Nanobody design against mite group 2 allergen Gly d 2.02

The target was mite group 2 allergen Gly d 2.02 from Glycyphagus domesticus.

Target sequence: GKMKFKDCGKGEVTELDITDCSGDFCVIHRGKPLTLEAKFAANQDTTKATIKVLAKVAGTPIQVPGLETDGCKFVKCPIKKGDPIDFKYTTTVPAILPKVKAEVTAELVGDHGVLACGRFGRQVE

Starting nanobody, numbered sequentially along the chain: QVQLQESGGGLVQAGGSLRVSCAASGRRRSVFMQAWFRQAPGKEREFLAAMDWDGEKAYGDSVRGRFTISRDYAKNSVDLQLDGLRPEDTAVYYCAALLEGLLLNADDLELYWGQGTQVTVSS

Modelled complex:
């Protein structure tokens, strides 16, 4: 469902939807599929789109292990500035993740910087 | 407190192999996960591989298929086998351990880092 999130870009993301979540907090389950959908207008021409997912652990942002980083598997690359993007990222929640609450920063990065960025809380189960 | 010591770094030609090892010492608490990262000068620390206490593994995209994480029970270490090395693999390789605490929040977990071991791959 629709998520509340903190913007960490320049306001590009107009909607964030995560499977079986709503509000400002999300419970995700290890080994289960998860779909994150973000809607934004492309702010640059770019040949690539790199997915970065960071969880804050002991005060330090740490890349979440085992996630796909090639965003061009989920949107058609190259992207042109002004393109409306419906970025639908489907992944299996890595079974190695500790069962804790964490702040997550999810961003998509192109050739010229951040395409989209959002922060939200999540619990792994 | 846990102390981590990496070993096995060195100089190798492109296409070659190395095994880096991470020995943990100190007062034992529940180690939930051990992991390998690397950092080249001027770059962010990059995730390579992780293994939890159940033996579940995860790999970073850039090293999948080339690097293999394993536990060596005889040495009581978590090792990373580095195969098919390329000059871009040149970095300091760091071991990390994440200890499971009594709290359910990631901010309250304990994360320990080793001092690192240098791997240099010549062309």
């Amino acid at each position: 469902g629709k998520m509340k999130f903190k913007d960490c870009g320049k306001g590009e993301v107009t909607e964030l939807d995560i499977t079986d979540c709503s509000g400002d907090f999300c419970v995700i389950h290890r080994g289960k599929p998860l779909t994150l959908e973000a809607k934004f207008a492309a702010n640059q021409d770019t040949t690539k789109a790199t997915i970065k997912v960071l969880a804050k652990v002991a005060g330090t942002p740490i890349q979440v292990p085992g996630l796909e980083t090639d965003g061009c598997k989920f949107v058609k690359c190259p992207i042109k500035k002004g393109d409306p993007i419906d970025f639908k990222y489907t992944t299996t929640v890595p079974a190695i993740l500790p069962k804790v609450k964490a702040e997550v920063t999810a961003e998509l990065v192109g050739d010229h910087g951040v395409l989209a960025c959002g922060r939200f809380g999540r619990q792994v189960e | 407190q846990v102390q981590l010591q990496e070993s096995g770094g060195g100089l190798v030609q492109a296409g070659g192999s190395l095994r880096v090892s991470c020995a943990a010492s100190g007062r034992r608490r529940s180690v939930f996960m051990q992991a390998w990262f690397r950092q080249a000068p001027g770059k962010e620390r990059e995730f390579l591989a992780a293994m939890d206490w159940d033996g579940e593994k995860a790999y970073g995209d850039s090293v999948r298929g080339r690097f293999t994480i394993s536990r060596d029970y005889a040495k009581n270490s978590v090792d990373l086998q580095l195969d098919g090395l390329r000059p871009e693999d040149t970095a300091v390789y760091y071991c990390a351990a994440l200890l499971e605490g009594l709290l359910l929040n990631a901010d309250d977990l304990e994360l320990y880092w080793g001092q690192g071991t240098q791997v240099t791959v010549s062309s």

However plausible they seem, the structures and binding effects described here were computed, not measured.

Trial 1 made the mutation A106K in the nanobody's CDR3, and the call was that predicted binding went down. A small side chain became long and positive, but neither version had a reliable pose on the target, so no contacts explained the result. The starting design remained the reference, meaning the best design so far.

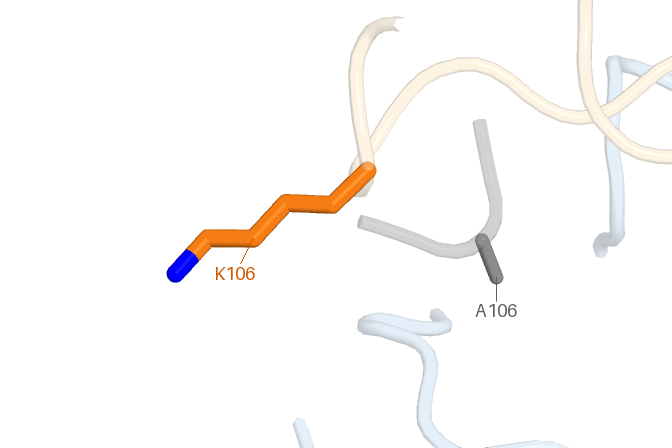
A106K, with the old binder laid onto the new pose; close-ups show the old side chain in gray, the new in orange and any target residues in blue. Each close-up shows one of several predicted models, with close polar atoms joined by dashes; the text goes by what most predictions agree on, which may be fewer bonds.

Trial 2 tested D107I in CDR3, and the computed verdict was a loss. Replacing the acid with a branched hydrophobic side chain left the binder's placement uncertain, and the mutation was dropped.

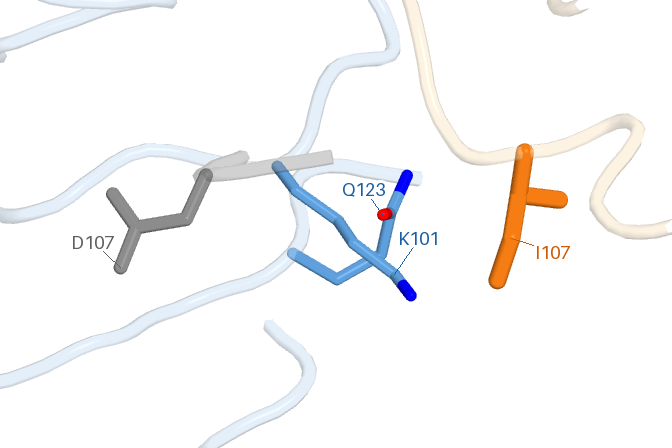
D107I near target Lys101 and Gln123, with the old binder laid onto the new pose.

Trial 3 paired F32Y in CDR1 with L109R in CDR3, which read as a loss for predicted binding. With two changes and no trustworthy pose, neither could be blamed individually. Both were discarded.

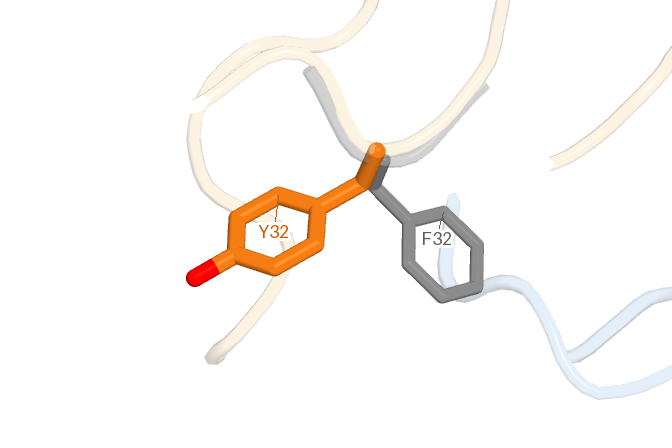
F32Y, with the old binder overlaid on the new pose.

Trial 4 tried D107N, and the prediction was, in a word, worse. Asparagine kept roughly the shape of aspartate without its charge, but no dependable pose emerged to interpret. The binder kept Asp107.

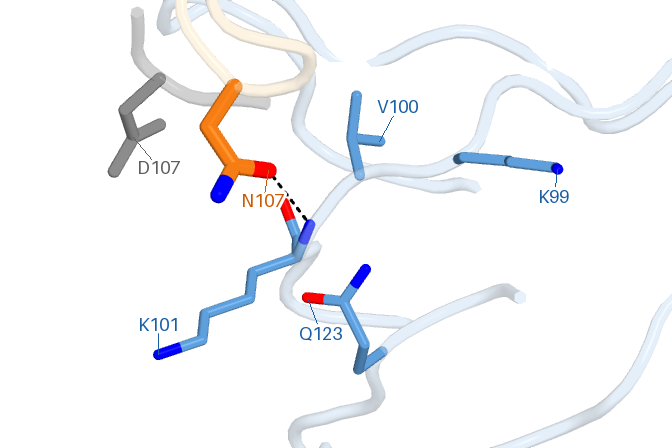
D107N near target Lys99, Val100, Lys101 and Gln123, with the old binder laid onto the new pose.

Trial 5 combined E56V in CDR2 with D107Y, and the modelled effect on binding was unfavorable. The binder gave up two negative charges and still had no settled position on the target. The reference stood.

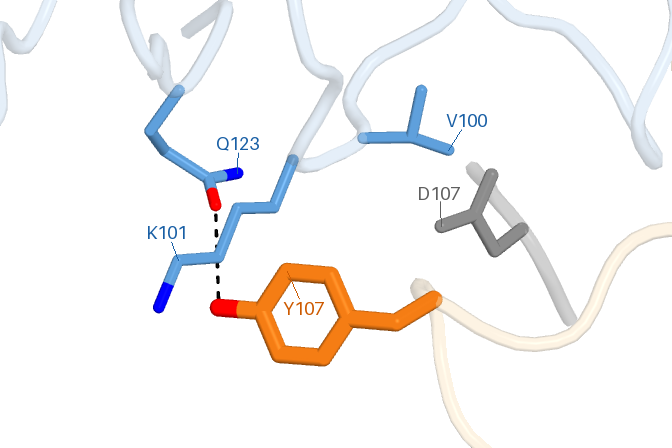
D107Y near target Val100, Lys101 and Gln123, with the old binder overlaid on the new pose.

For trial 6, A58D in CDR2 with D107I, the call was lower predicted binding. Again there were no reliable contacts to read. D107I had already fared worse alone, so this said little about A58D, and neither was kept.

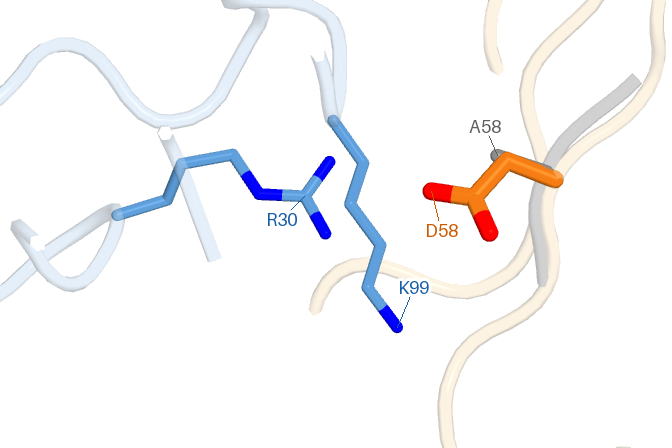
A58D near target Arg30 and Lys99, with the old binder laid onto the new pose.

Trial 7 tested K57M in CDR2 with L109Y, and the verdict was a predicted loss. Removing a positive charge and adding an aromatic ring left the pose unresolved, so the starting design continued as the reference.

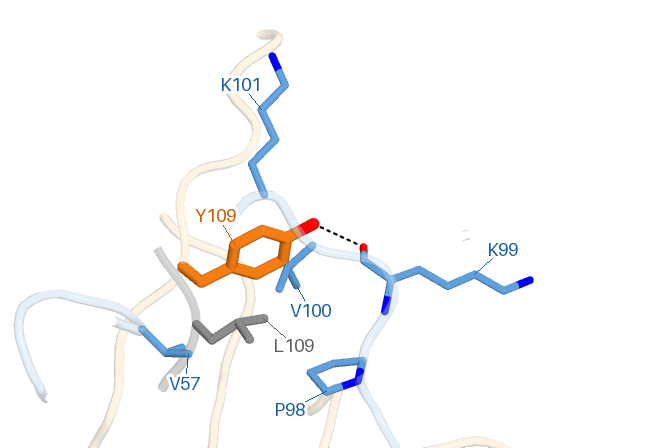
L109Y with target Val57, Pro98, Lys99, Val100 and Lys101.

Trial 8 made L109W alone, which came out as a gain for predicted binding. The binder now had a credible pose, with its Trp109 resting against target Pro98 and Val100. The broad indole ring probably covered this nonpolar patch better than leucine could. Arginine and tyrosine had been tried here only alongside other mutations, so they offered no clean comparison. L109W was carried forward.

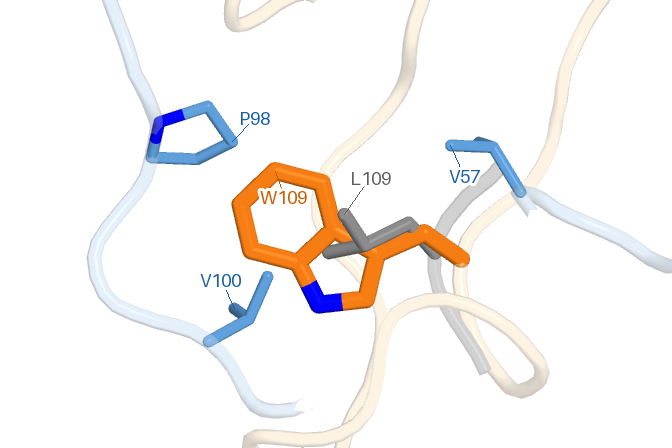
L109W with target Val57, Pro98 and Val100.

Trial 9 added F32Y, and the one-word summary of the prediction was better. Binder Phe32 had lain against target Pro98; tyrosine preserved that contact and added a hydrogen bond to the backbone of target Ile96. Its hydroxyl likely helped by pairing with an available main-chain group in this loop. The same mutation had been part of a losing pair in trial 3, but with arginine rather than tryptophan at binder position 109. F32Y joined the reference.

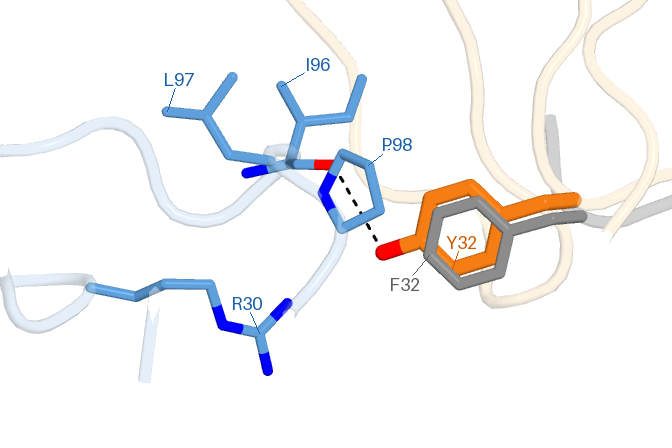
F32Y with target Arg30, Ile96, Leu97 and Pro98.

Trial 10 introduced L98F and N105D in CDR3, with a favorable effect on computed binding. Binder Leu98 had only grazed target Val57 and Pro98, whereas the larger phenylalanine packed against target Val57 and Ile62. Binder Asn105 had made marginal contact with target Val100 and Lys101, whereas aspartate lay against that lysine and formed a salt bridge with it. Binder Leu111 also gained contact with target Thr60. Fuller packing, charge pairing or both may have been responsible, and both mutations were kept.

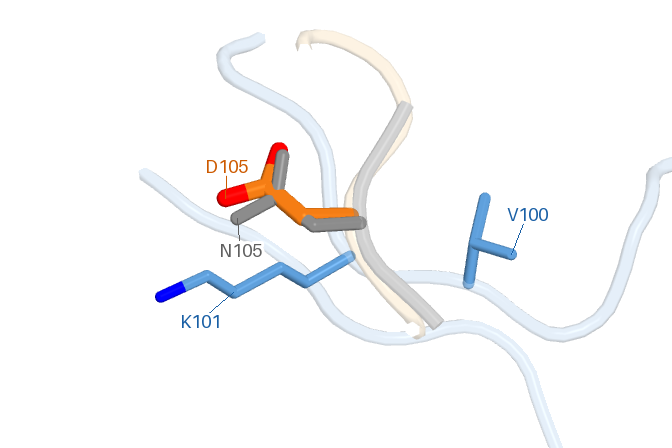
N105D with target Val100 and Lys101.

For trial 11, Y32L with A50V in CDR2, the call was that predicted binding fell sharply. Binder Tyr32 had hydrogen-bonded to the backbone of target Ile96 and packed against target Pro98, while binder Ala50 had just brushed that isoleucine. The variant could no longer be placed reliably. Losing the ring and hydroxyl was a plausible cause, though crowding by valine could not be excluded. The reference was unchanged.

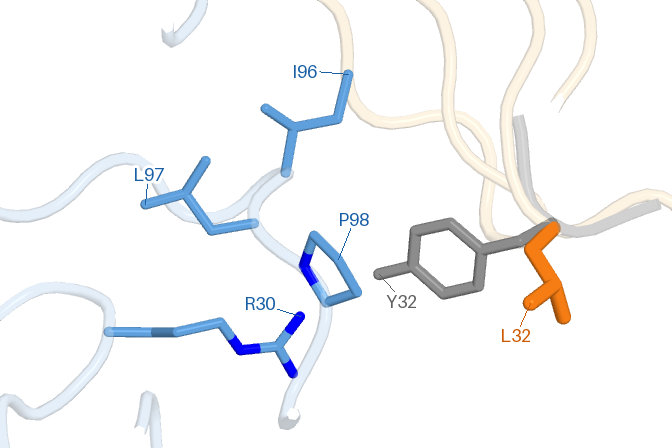
Y32L with target Arg30, Ile96, Leu97 and Pro98, with the variant laid onto the earlier design's pose.

Trial 12 tested D52W in CDR2 with L104T in CDR3, and the computed verdict was a large loss. Binder Asp52 had sat against target Ile96, and binder Leu104 had shared a backbone-to-backbone hydrogen bond with target Lys101. No dependable pose survived. Tryptophan may have been too bulky, or the beta-branched threonine may have disturbed the backbone pairing. Neither was retained.

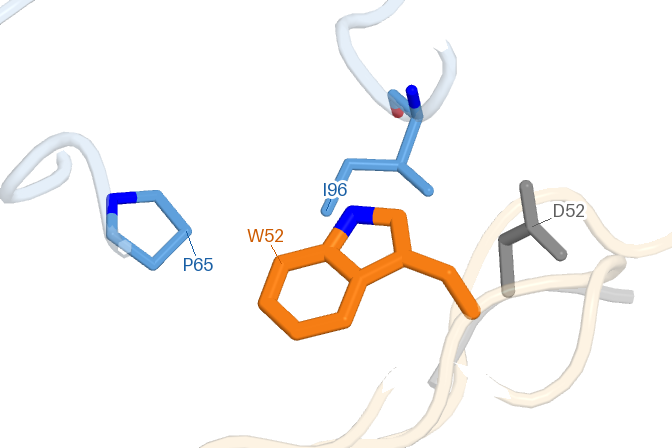
D52W with target Pro65 and Ile96.

Trial 13 made D52N and K57I in CDR2, which amounted to a gain for modelled binding. Binder Asn52 kept the aspartate's packing against target Ile96 and added a hydrogen bond to its backbone, perhaps because an amide can donate a hydrogen bond where a carboxylate cannot. Binder residue 57 only skimmed target Ile96, both as lysine and as isoleucine. Elsewhere, binder Tyr32 gained packing against target Leu97 and a hydrogen bond to its backbone, and binder Glu56 formed a salt bridge with target Arg30. The contacts pointed toward D52N, but the mutations were never separated, and both entered the reference.

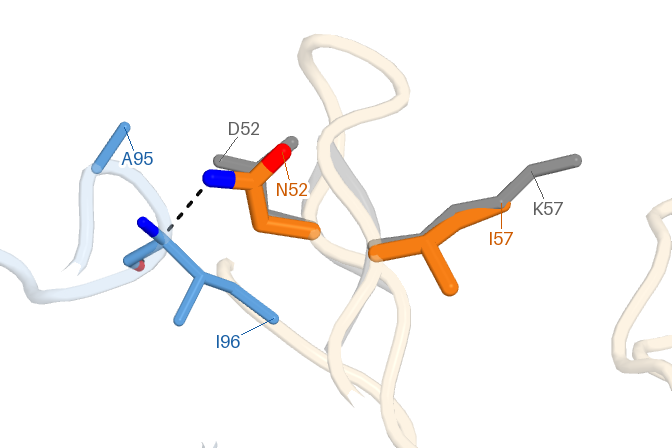
D52N and K57I with target Ala95 and Ile96.

Trial 14 was the reversion W109L, and the prediction was, in short, far worse. Tryptophan had covered target Pro98 and Val100, while leucine lay against target Val57 and Val100. The hydrogen bonds from binder Asn52 and Asp107 to the backbones of target Ile96 and Gly59, respectively, also disappeared, as did the contact between binder Leu111 and target Thr60. This suggested that the large ring seated the wider interface as well as filling its own site. The binder kept Trp109.

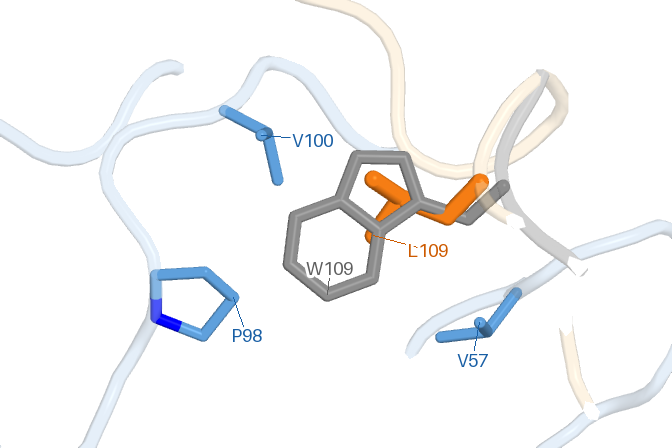
W109L with target Val57, Pro98 and Val100.

Trial 15 made Y59F in CDR2, and its effect on predicted binding was about neutral. Either ring scarcely reached target Gly66, so the hydroxyl appeared to contribute little. The reference retained its tyrosine.

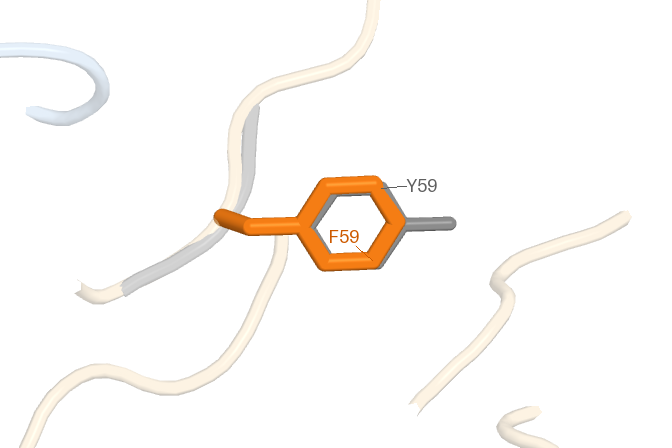
Y59F in the binder.

For trial 16, D107I with W109L, the call was a steep drop in predicted binding. Binder Asp107 had formed a salt bridge with target Lys56 and a hydrogen bond to the backbone of target Gly59, interactions an isoleucine side chain cannot make. The tryptophan over target Pro98 and Val100 was gone too, and the pose became unreliable. Because W109L alone had already been very costly, the share due to D107I was unclear. Both were dropped.

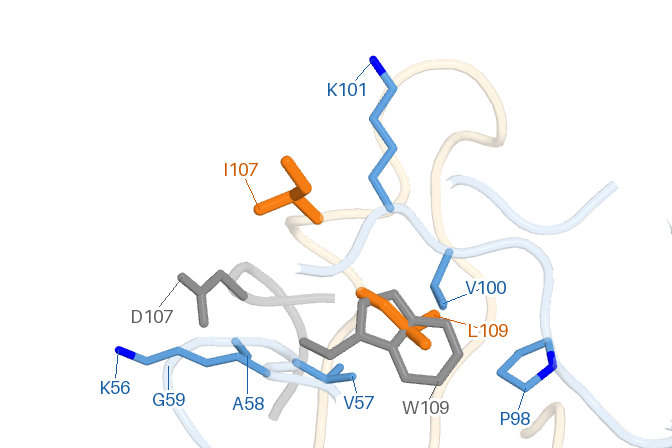
W109L and D107I with target Lys56, Val57, Ala58, Gly59, Pro98, Val100 and Lys101.

The best design overall came from trial 13 and carried F32Y, D52N, K57I, L98F, N105D and L109W. It was predicted to be far better than the start, with moderate confidence in its modelled interface.

Final sequence: QVQLQESGGGLVQAGGSLRVSCAASGRRRSVYMQAWFRQAPGKEREFLAAMNWDGEIAYGDSVRGRFTISRDYAKNSVDLQLDGLRPEDTAVYYCAAFLEGLLLDADDWELYWGQGTQVTVSS

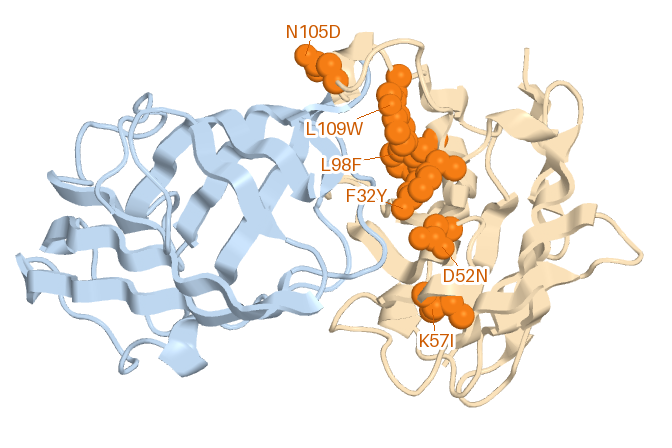
The whole final complex, with the target in pale blue, the binder in pale orange and side chains that differ from the start as orange spheres.

Taken together, the predictions favored a binder that covered the nonpolar side chains of the target's Ala95 to Val100 loop and hydrogen-bonded to its backbone. The clearest preferences, each shown by a single mutation, were tryptophan at binder position 109 for broad packing and tyrosine at 32 for a ring with a hydroxyl. With support only from paired mutations, the predictions also favored a small amide at binder position 52, an aromatic ring at 98 against target Val57 and Ile62, and aspartate at 105. That aspartate still packed against target Lys101 in the final model, though without the earlier salt bridge.

Around this core, the model paired binder Glu44, Glu56 and Asp107 with target Lys52, Arg30 and Lys56, respectively, suggesting that acids suited those positions. The backbones of binder Leu104 and Ala106 bonded to that of target Lys101, while binder Met33, Phe47, Ala58 and Leu111 supplied nonpolar packing. The predictions argued against shrinking binder Trp109 to leucine and, at least in the starting design, against replacing its Asp107 or putting lysine at 106. Leucine at binder position 32 with valine at 50, and tryptophan at 52 with threonine at 104, were also combinations to avoid.